# Designing a minibinder for the UPF0102 protein EDD77_10779

The target is the UPF0102 protein EDD77_10779 from Eubacteriales, possibly a single domain of it: MNTQDTGRRGEAAAARYYMNRGYKLLDHNYKTRQGELDLVLQKGELVVIAEVKTRAENAWYRPQEAVTRAKQRRILLAAQSYLQTNGLLEKMIRFDVVEALTLPQGGFAIHCIRDAFQA

The starting design is a 66-residue minibinder: MLIKLKPGETLFIYDDDVPIVLEIVEATDKFVKFYYNGELHIVAARDFPKYLKKLLEEKKKKKKKR

Computed backbone of the complex, before any changes:
Amino acid sequence: MNTQDTGRRGEAAAARYYMNRGYKLLDHNYKTRQGELDLVLQKGELVVIAEVKTRAENAWYRPQEAVTRAKQRRILLAAQSYLQTNGLLEKMIRFDVVEALTLPQGGFAIHCIRDAFQA
Amino acid sequence: MLIKLKPGETLFIYDDDVPIVLEIVEATDKFVKFYYNGELHIVAARDFPKYLKKLLEEKKKKKKKR
Repeated sequence: MNTQDTGRRGEAAAARYYMNRGYKLLDHNYKTRQGELDLVLQKGELVVIAEVKTRAENAWYRPQEAVTRAKQRRILLAAQSYLQTNGLLEKMIRFDVVEALTLPQGGFAIHCIRDAFQA
Repeated sequence: MLIKLKPGETLFIYDDDVPIVLEIVEATDKFVKFYYNGELHIVAARDFPKYLKKLLEEKKKKKKKR
């Protein structure tokens, strides 16, 4: 399984995590010139924008890395575009970071860091 | 274990449309203690990813029954 396939499967597993918790998946891989959103989810009045970090099997034993301020800014710009275009500006917004940790021989453990950063 | 798992956190394990949900009781450099299906499991931290895969595979076998 190549890195691009692993990343897509990690994002799918992250989406399943949220859907099992009652969220609806509004969009995935939303891109603008200024940034991109991995997952956009909604439960009631809450919209969650989740950045998914797929981590290799050895990452279970390596330090976690924060989303940089530059990446946060690009996510915020893309989020503003998405919310404006889709009439969601009045909703509550939460930015999550989701680690998709690979398991031996396939599968993922999903570790969600809720409210990882703010606008 | 360098991944920070806090007591009370849930961990979602997923493969091939088969999900498992765990509740972390305690996680240290040496072991992870968690609930799965109401049962307490204690696993060496270095073996935790392999153990989770084993739980998934056991559930997959049960799901194939019809």

The binder's first strand pairs with the target's strand at Phe108 and Ile110, beside a target helix bearing Ala13, Arg16, Tyr17 and Asn20. The binder's N-terminal loop and helix reach target Trp60 and Tyr61, and its helix also meets the target's turn from Leu103 to Gly106.

All structures and outcomes here are computed, with no laboratory measurement. Each candidate changes the parent sequence, meaning the best binder so far.

## 1. L2P and I13V

Benchmarked against the parent sequence, the L2P/I13V variant ranks higher for predicted binding. Leu2, in the binder's opening loop, lies against target Tyr61 and Arg62, whereas Pro2 only grazes target Trp60 and Tyr61. Val13 keeps the strand's contact with target Ala109. Proline may stiffen the loop, but the contacts do not explain the gain. Both changes are carried forward.

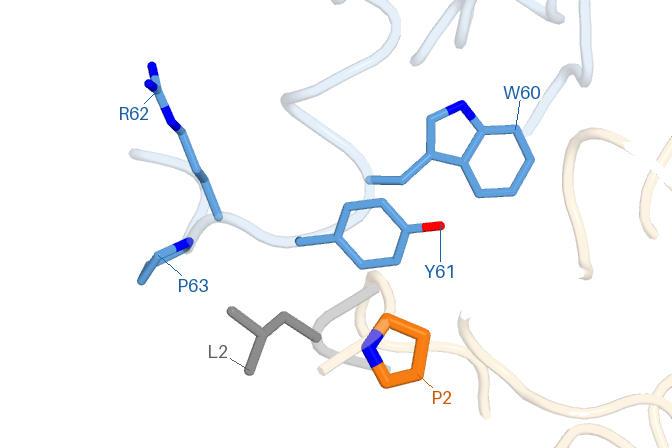
L2P near target Trp60, Tyr61 and Arg62, with the old side chain gray, the new one orange and target residues blue. Each close-up shows one of several predicted models, with close polar atoms joined by dashes; the text goes by what most predictions agree on, which may be fewer bonds.

## 2. F12M, V13F and K50Q

With F12M, V13F and K50Q in place, the target is predicted to be engaged far worse than by the parent sequence. No reliable pose emerges. Binder Phe12 normally rests against target Arg16, Tyr17, Asn20 and Ile110, while Lys50 only brushes target Pro104. Losing the ring or crowding position 13 could each be responsible.

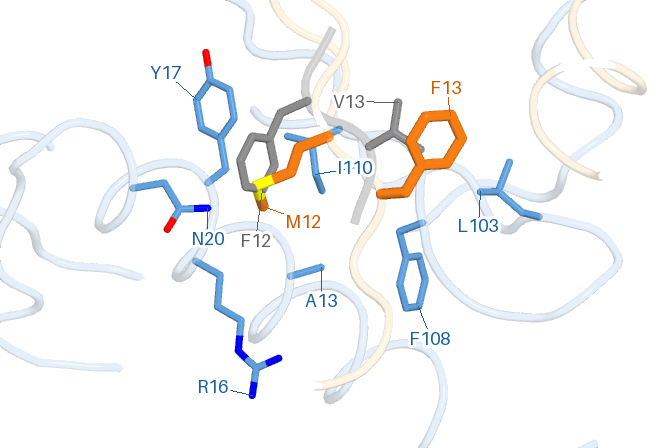
F12M and V13F with target Arg16, Tyr17, Asn20 and Ile110.

## 3. L11Y, F12Q and K50W

Carrying L11Y, F12Q and K50W, the binder is predicted to fall far short of the parent sequence. Its placement is uncertain. The parent's Leu11 meets target Ala109 and His111, so two neighboring hydrophobic contacts are altered at once, and their effects cannot be separated from that of the bulky Trp50.

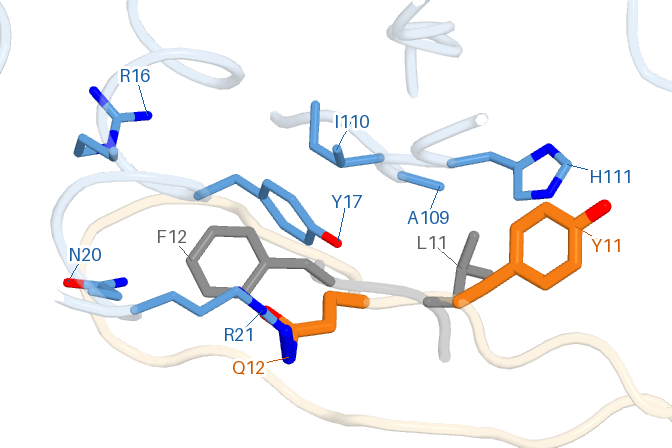
F12Q and L11Y with target Tyr17, Ala109, Ile110 and His111.

## 4. F12L, F48M and P49T

The F12L/F48M/P49T variant ranks far below the parent sequence for predicted binding. Leu12 keeps the backbone pairing with target Ile110 but packs only against target Tyr17. In the binder's helix, Met48 and Thr49 still reach target Trp60, though Thr49 trades target Pro104 for Glu57. New backbone hydrogen bonds from the binder's N-terminal loop apparently fail to compensate.

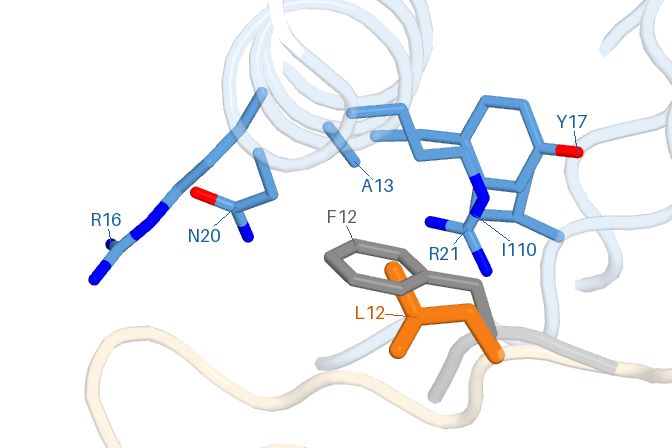
F12L with target Arg16, Tyr17, Asn20 and Ile110.

## 5. P2V, F12Q and L56F

With P2V, F12Q and L56F, modelled engagement is far worse than the parent's. No dependable pose is found. Binder Pro2 and Leu56 make only glancing contacts, so suspicion falls on replacing the well-packed Phe12 with polar glutamine.

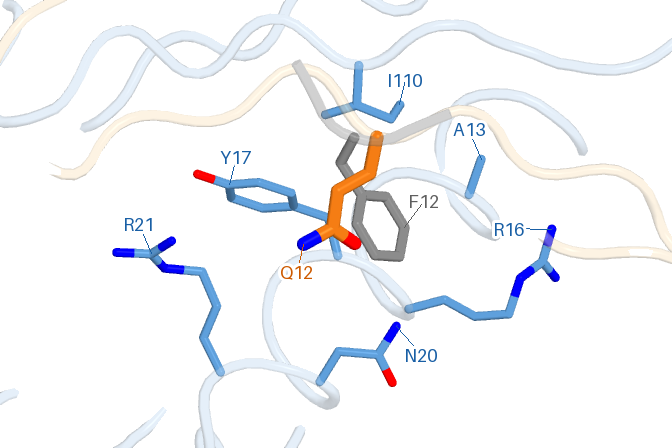
F12Q with target Arg16, Tyr17, Asn20 and Ile110.

## 6. K4N, E9D and R46K

With K4N, E9D and R46K in place, the binder is predicted to outperform the parent sequence. Asp9, on the first strand, keeps Glu9's hydrogen bond to target His111 and also packs against it, perhaps because the shorter acid sits closer. Asn4 remains peripheral, and Lys46 loses Arg46's backbone hydrogen bond to target Tyr61. No single change can be credited, and all three are carried forward.

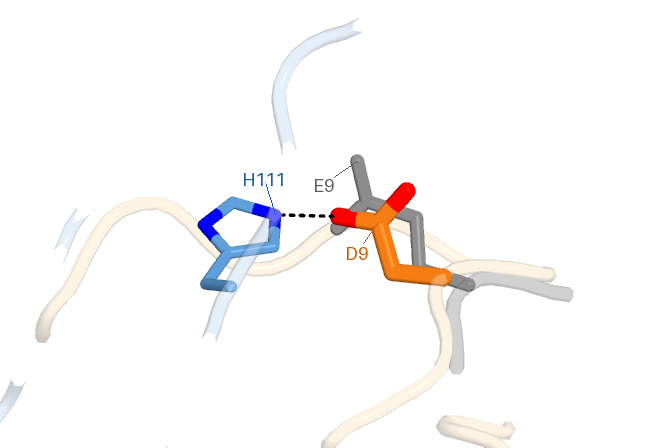
E9D beside target His111.

## 7. M1P, D15G and K53S

Benchmarked against the parent sequence, the M1P/D15G/K53S variant ranks lower for predicted binding. Binder positions 1 and 15 lose their respective contacts with target Tyr61 and Gly107. Lys53 reaches from the binder's helix to hydrogen-bond with the backbone of target Gln105 and Gly106, which serine seems too short to do. Binder Phe12 also loses packing, although binder Asp17 gains a salt bridge to target Arg16.

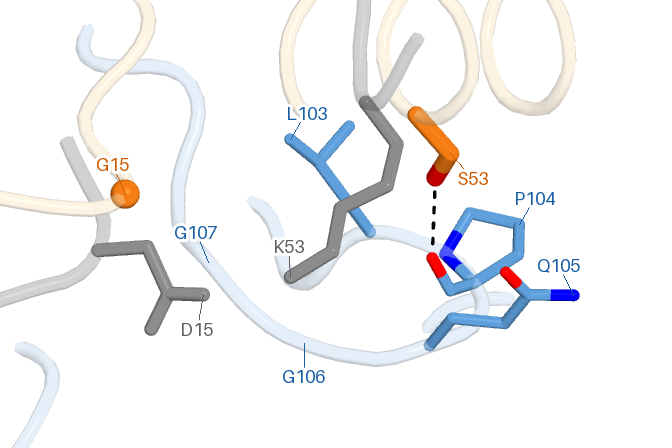
K53S and D15G with the target's turn from Leu103 to Gly107.

## 8. I3Q, L11I and F12G

With I3Q, L11I and F12G, the target is predicted to be engaged far worse than by the parent. The pose is unreliable. Glutamine puts a polar group where binder Ile3 meets target Trp60, and isoleucine reshapes the contact with target His111. Glycine removes the Phe12 ring and may also loosen the strand.

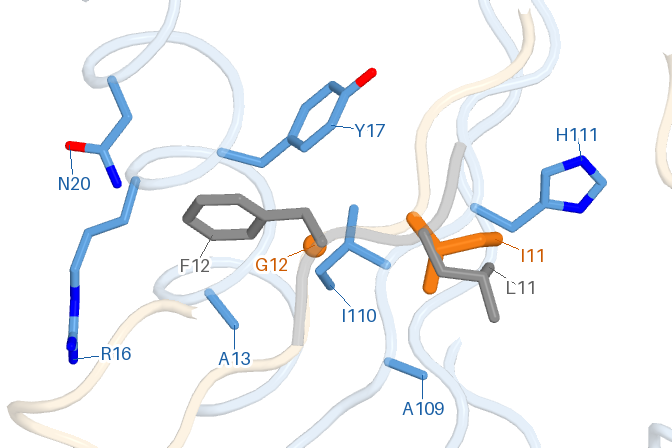
F12G and L11I with target Tyr17, Ile110 and His111.

## 9. L11Q, F12N and V13T

Carrying L11Q, F12N and V13T, the binder is predicted to underperform the parent by a wide margin. It adopts a different pose, in which none of these residues holds a lasting target contact. Making three consecutive strand residues polar probably removes the hydrophobic surface that positions the strand.

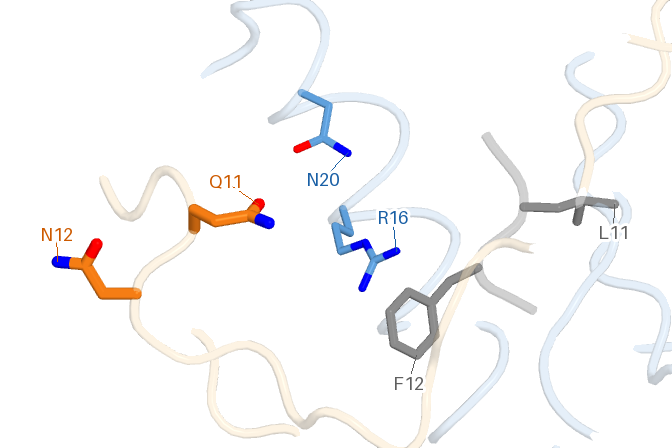
F12N and L11Q with target Arg16 and Asn20, the old binder laid onto the new pose.

## 10. Y14A and A45G

The Y14A/A45G variant ranks far lower than the parent for predicted binding. Ala14 preserves the backbone pairing with target Phe108 but loses Tyr14's packing against target Ala13 and Arg16. In the binder's helix, Gly45 loses Ala45's backbone hydrogen bond to target Tyr61. Strand pairing alone appears insufficient, though either change may contribute.

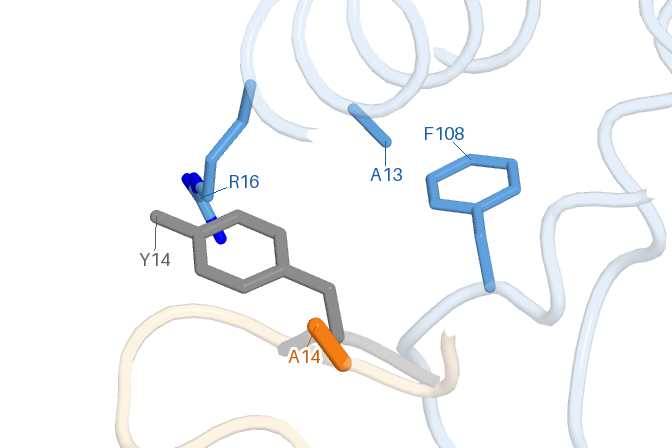
Y14A with target Ala13, Arg16 and Phe108.

## 11. M1L and F12V

With M1L and F12V, modelled engagement is worse than the parent's. Leu1 loses Met1's contact with target Tyr61. Val12 keeps its backbone pairing, but its side chain meets only target Tyr17. Binder Tyr14 picks up target Tyr17 and Ile110, which may partly replace the missing ring.

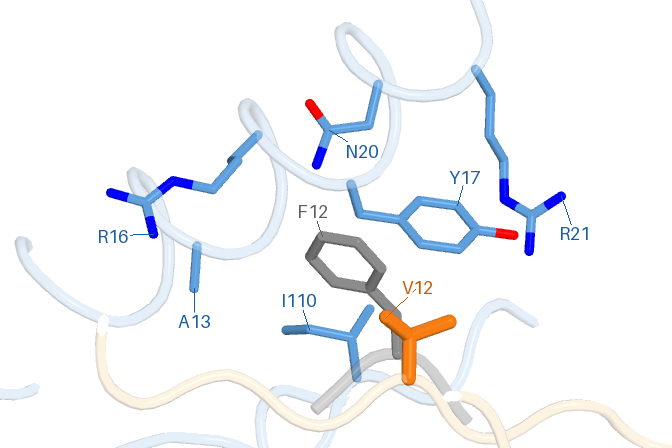
F12V with target Arg16, Tyr17, Asn20 and Ile110.

## 12. L11Y, F12W and K46R

With L11Y, F12W and K46R in place, the binder is predicted to do far worse than the parent. No trustworthy pose results. Arg46 restores a residue tolerated earlier, so the likelier cause is the two enlarged strand residues, which may not fit around target Ile110 and His111.

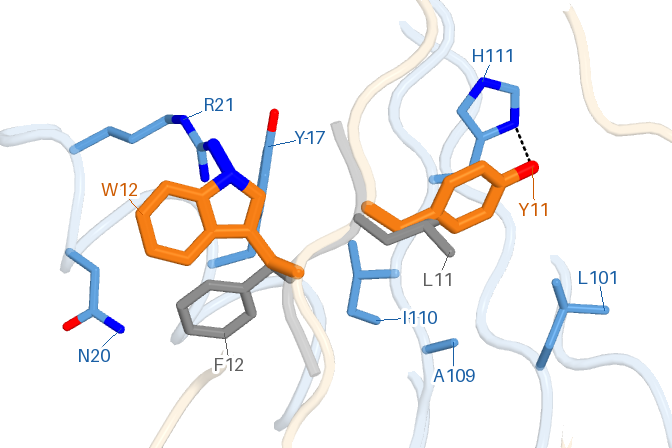
F12W and L11Y with target Tyr17, Asn20, Ile110 and His111.

## 13. L5D, Y14K and K53R

Benchmarked against the parent sequence, the L5D/Y14K/K53R variant ranks far lower for predicted binding. The pose shifts, and all three positions lose their steady contacts. Charges replace Leu5 against target His111 and Tyr14 against target Ala13 and Arg16, where lysine might also be repelled. Arginine's own effect at position 53 is unresolved.

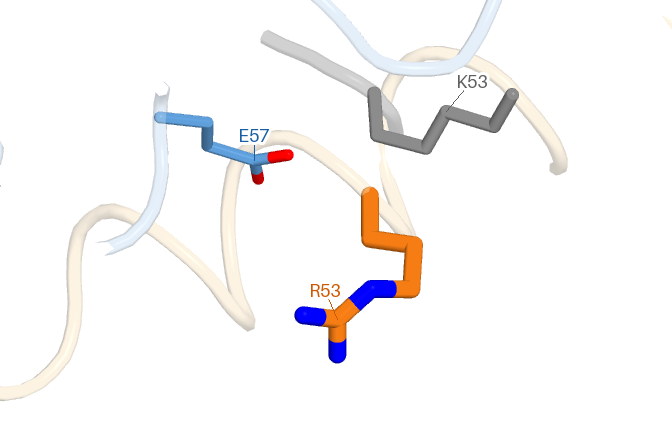
K53R with target Glu57, the old binder laid onto the new pose.

## 14. L11W and F48R

With L11W and F48R, the target is predicted to be engaged far worse than by the parent. The binder cannot be placed with confidence, even with Phe12 intact. Tryptophan may crowd target His111, while arginine puts a charge where the binder's Phe48 lies against target Trp60.

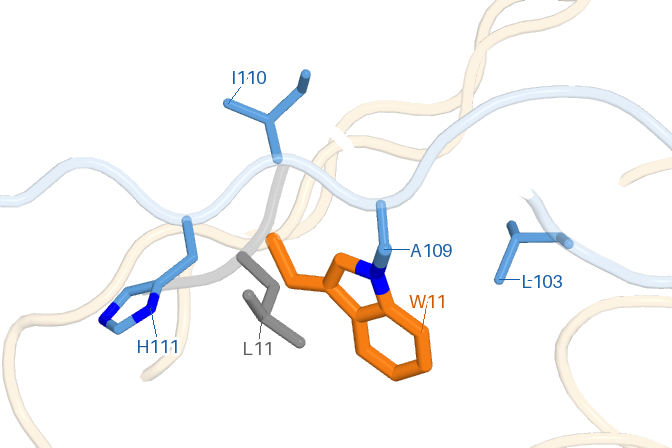
L11W with target Ala109, Ile110 and His111.

## 15. Y35R, N37E and K50S

Carrying Y35R, N37E and K50S, the binder is predicted to outperform the parent sequence. Position 35, in the third strand, and position 37, in a loop, make no lasting target contact before or after. Ser50, like Lys50, only brushes target Pro104. The contacts do not explain the gain. All three changes are carried forward.

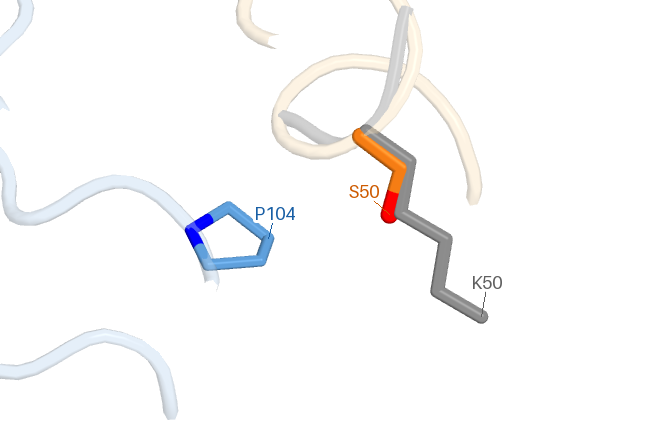
K50S beside target Pro104.

## 16. F12Y and V18L

The F12Y/V18L variant ranks far below the parent for predicted binding. Tyr12 still meets target Tyr17 and Ile110, but loses Phe12's packing with target Arg16 and Asn20, instead hydrogen-bonding to Asn20. Binder position 18 stays clear of the target, suggesting that even an added hydroxyl upsets the ring's fit, though an indirect effect of Leu18 remains possible.

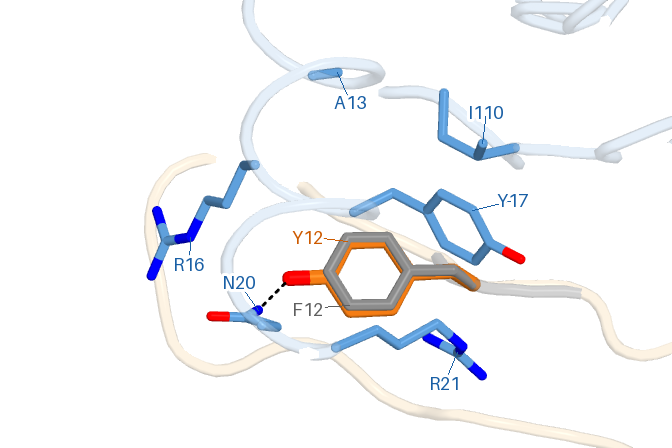
F12Y with target Arg16, Tyr17, Asn20 and Ile110.

## 17. I3V, V21T and Y36V

With I3V, V21T and Y36V, the target is predicted to be engaged about as well as by the parent. The shorter Val3 keeps target Leu101 but loses Trp60. Binder Thr21 just grazes target Arg21, and position 36 stays out of contact. These margins appear tolerant, and the parent is retained.

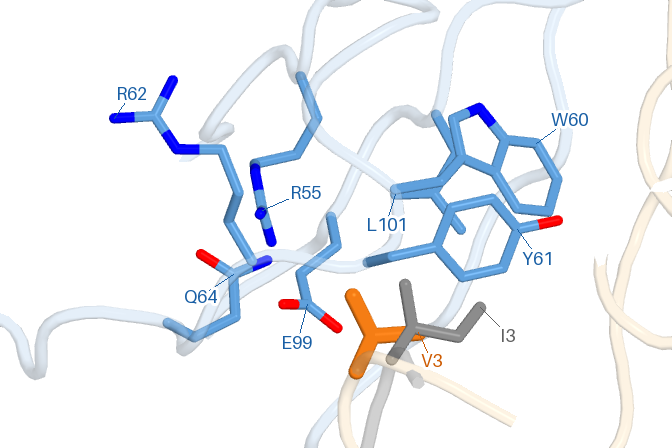
I3V with target Trp60 and Leu101.

## 18. M1F, A45W and S50E

With M1F, A45W and S50E in place, the binder is predicted to underperform the parent. Phe1 remains peripheral. Trp45 packs against target Tyr61 but loses the backbone hydrogen bond, and Glu50 presses closer to target Pro104. Binder Lys53 loses its hydrogen bond to target Gln105, so the added bulk may displace the helix.

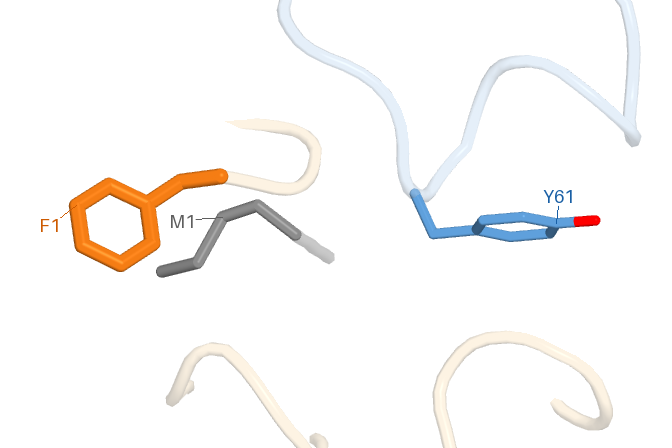
M1F near target Tyr61.

## What this target wants from a binder

The best design is candidate 15: MPINLKPGDTLFVYDDDVPIVLEIVEATDKFVKFRYEGELHIVAAKDFPSYLKKLLEEKKKKKKKR

It combines L2P, K4N, E9D, I13V, Y35R, N37E, R46K and K50S. Its predicted binding is far better than the starting design's, and its interface is modelled with confidence.

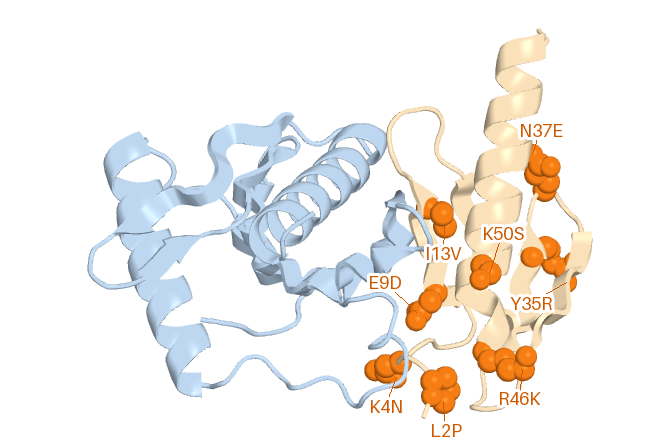
The final complex, with the target pale blue, the binder pale orange and side chains that differ from the start as orange spheres.

The predictions favor a binder strand paired with target Phe108 and Ile110, carrying Phe12 and Tyr14 against the target's helix. Every candidate that replaces either residue fares worse, although always alongside other changes. They also favor modest aliphatic residues at binder positions 11 and 13, with Leu5 and the acidic Asp9 joining Leu11 around target His111.

In the binder's helix, the favored arrangement has Phe48 and Pro49 against target Trp60, Leu52 against target Leu103, a small Ala45 near target Tyr61, and Lys53 reaching the backbone of the target's turn. Isoleucine or valine appears acceptable at binder position 3.

The predictions argue against bulky rings at binder positions 11 and 13, polar or charged replacements for the hydrophobic contacts, and any exchange of Phe12, even for tyrosine. The gains come from conservative or peripheral changes that leave this core in place.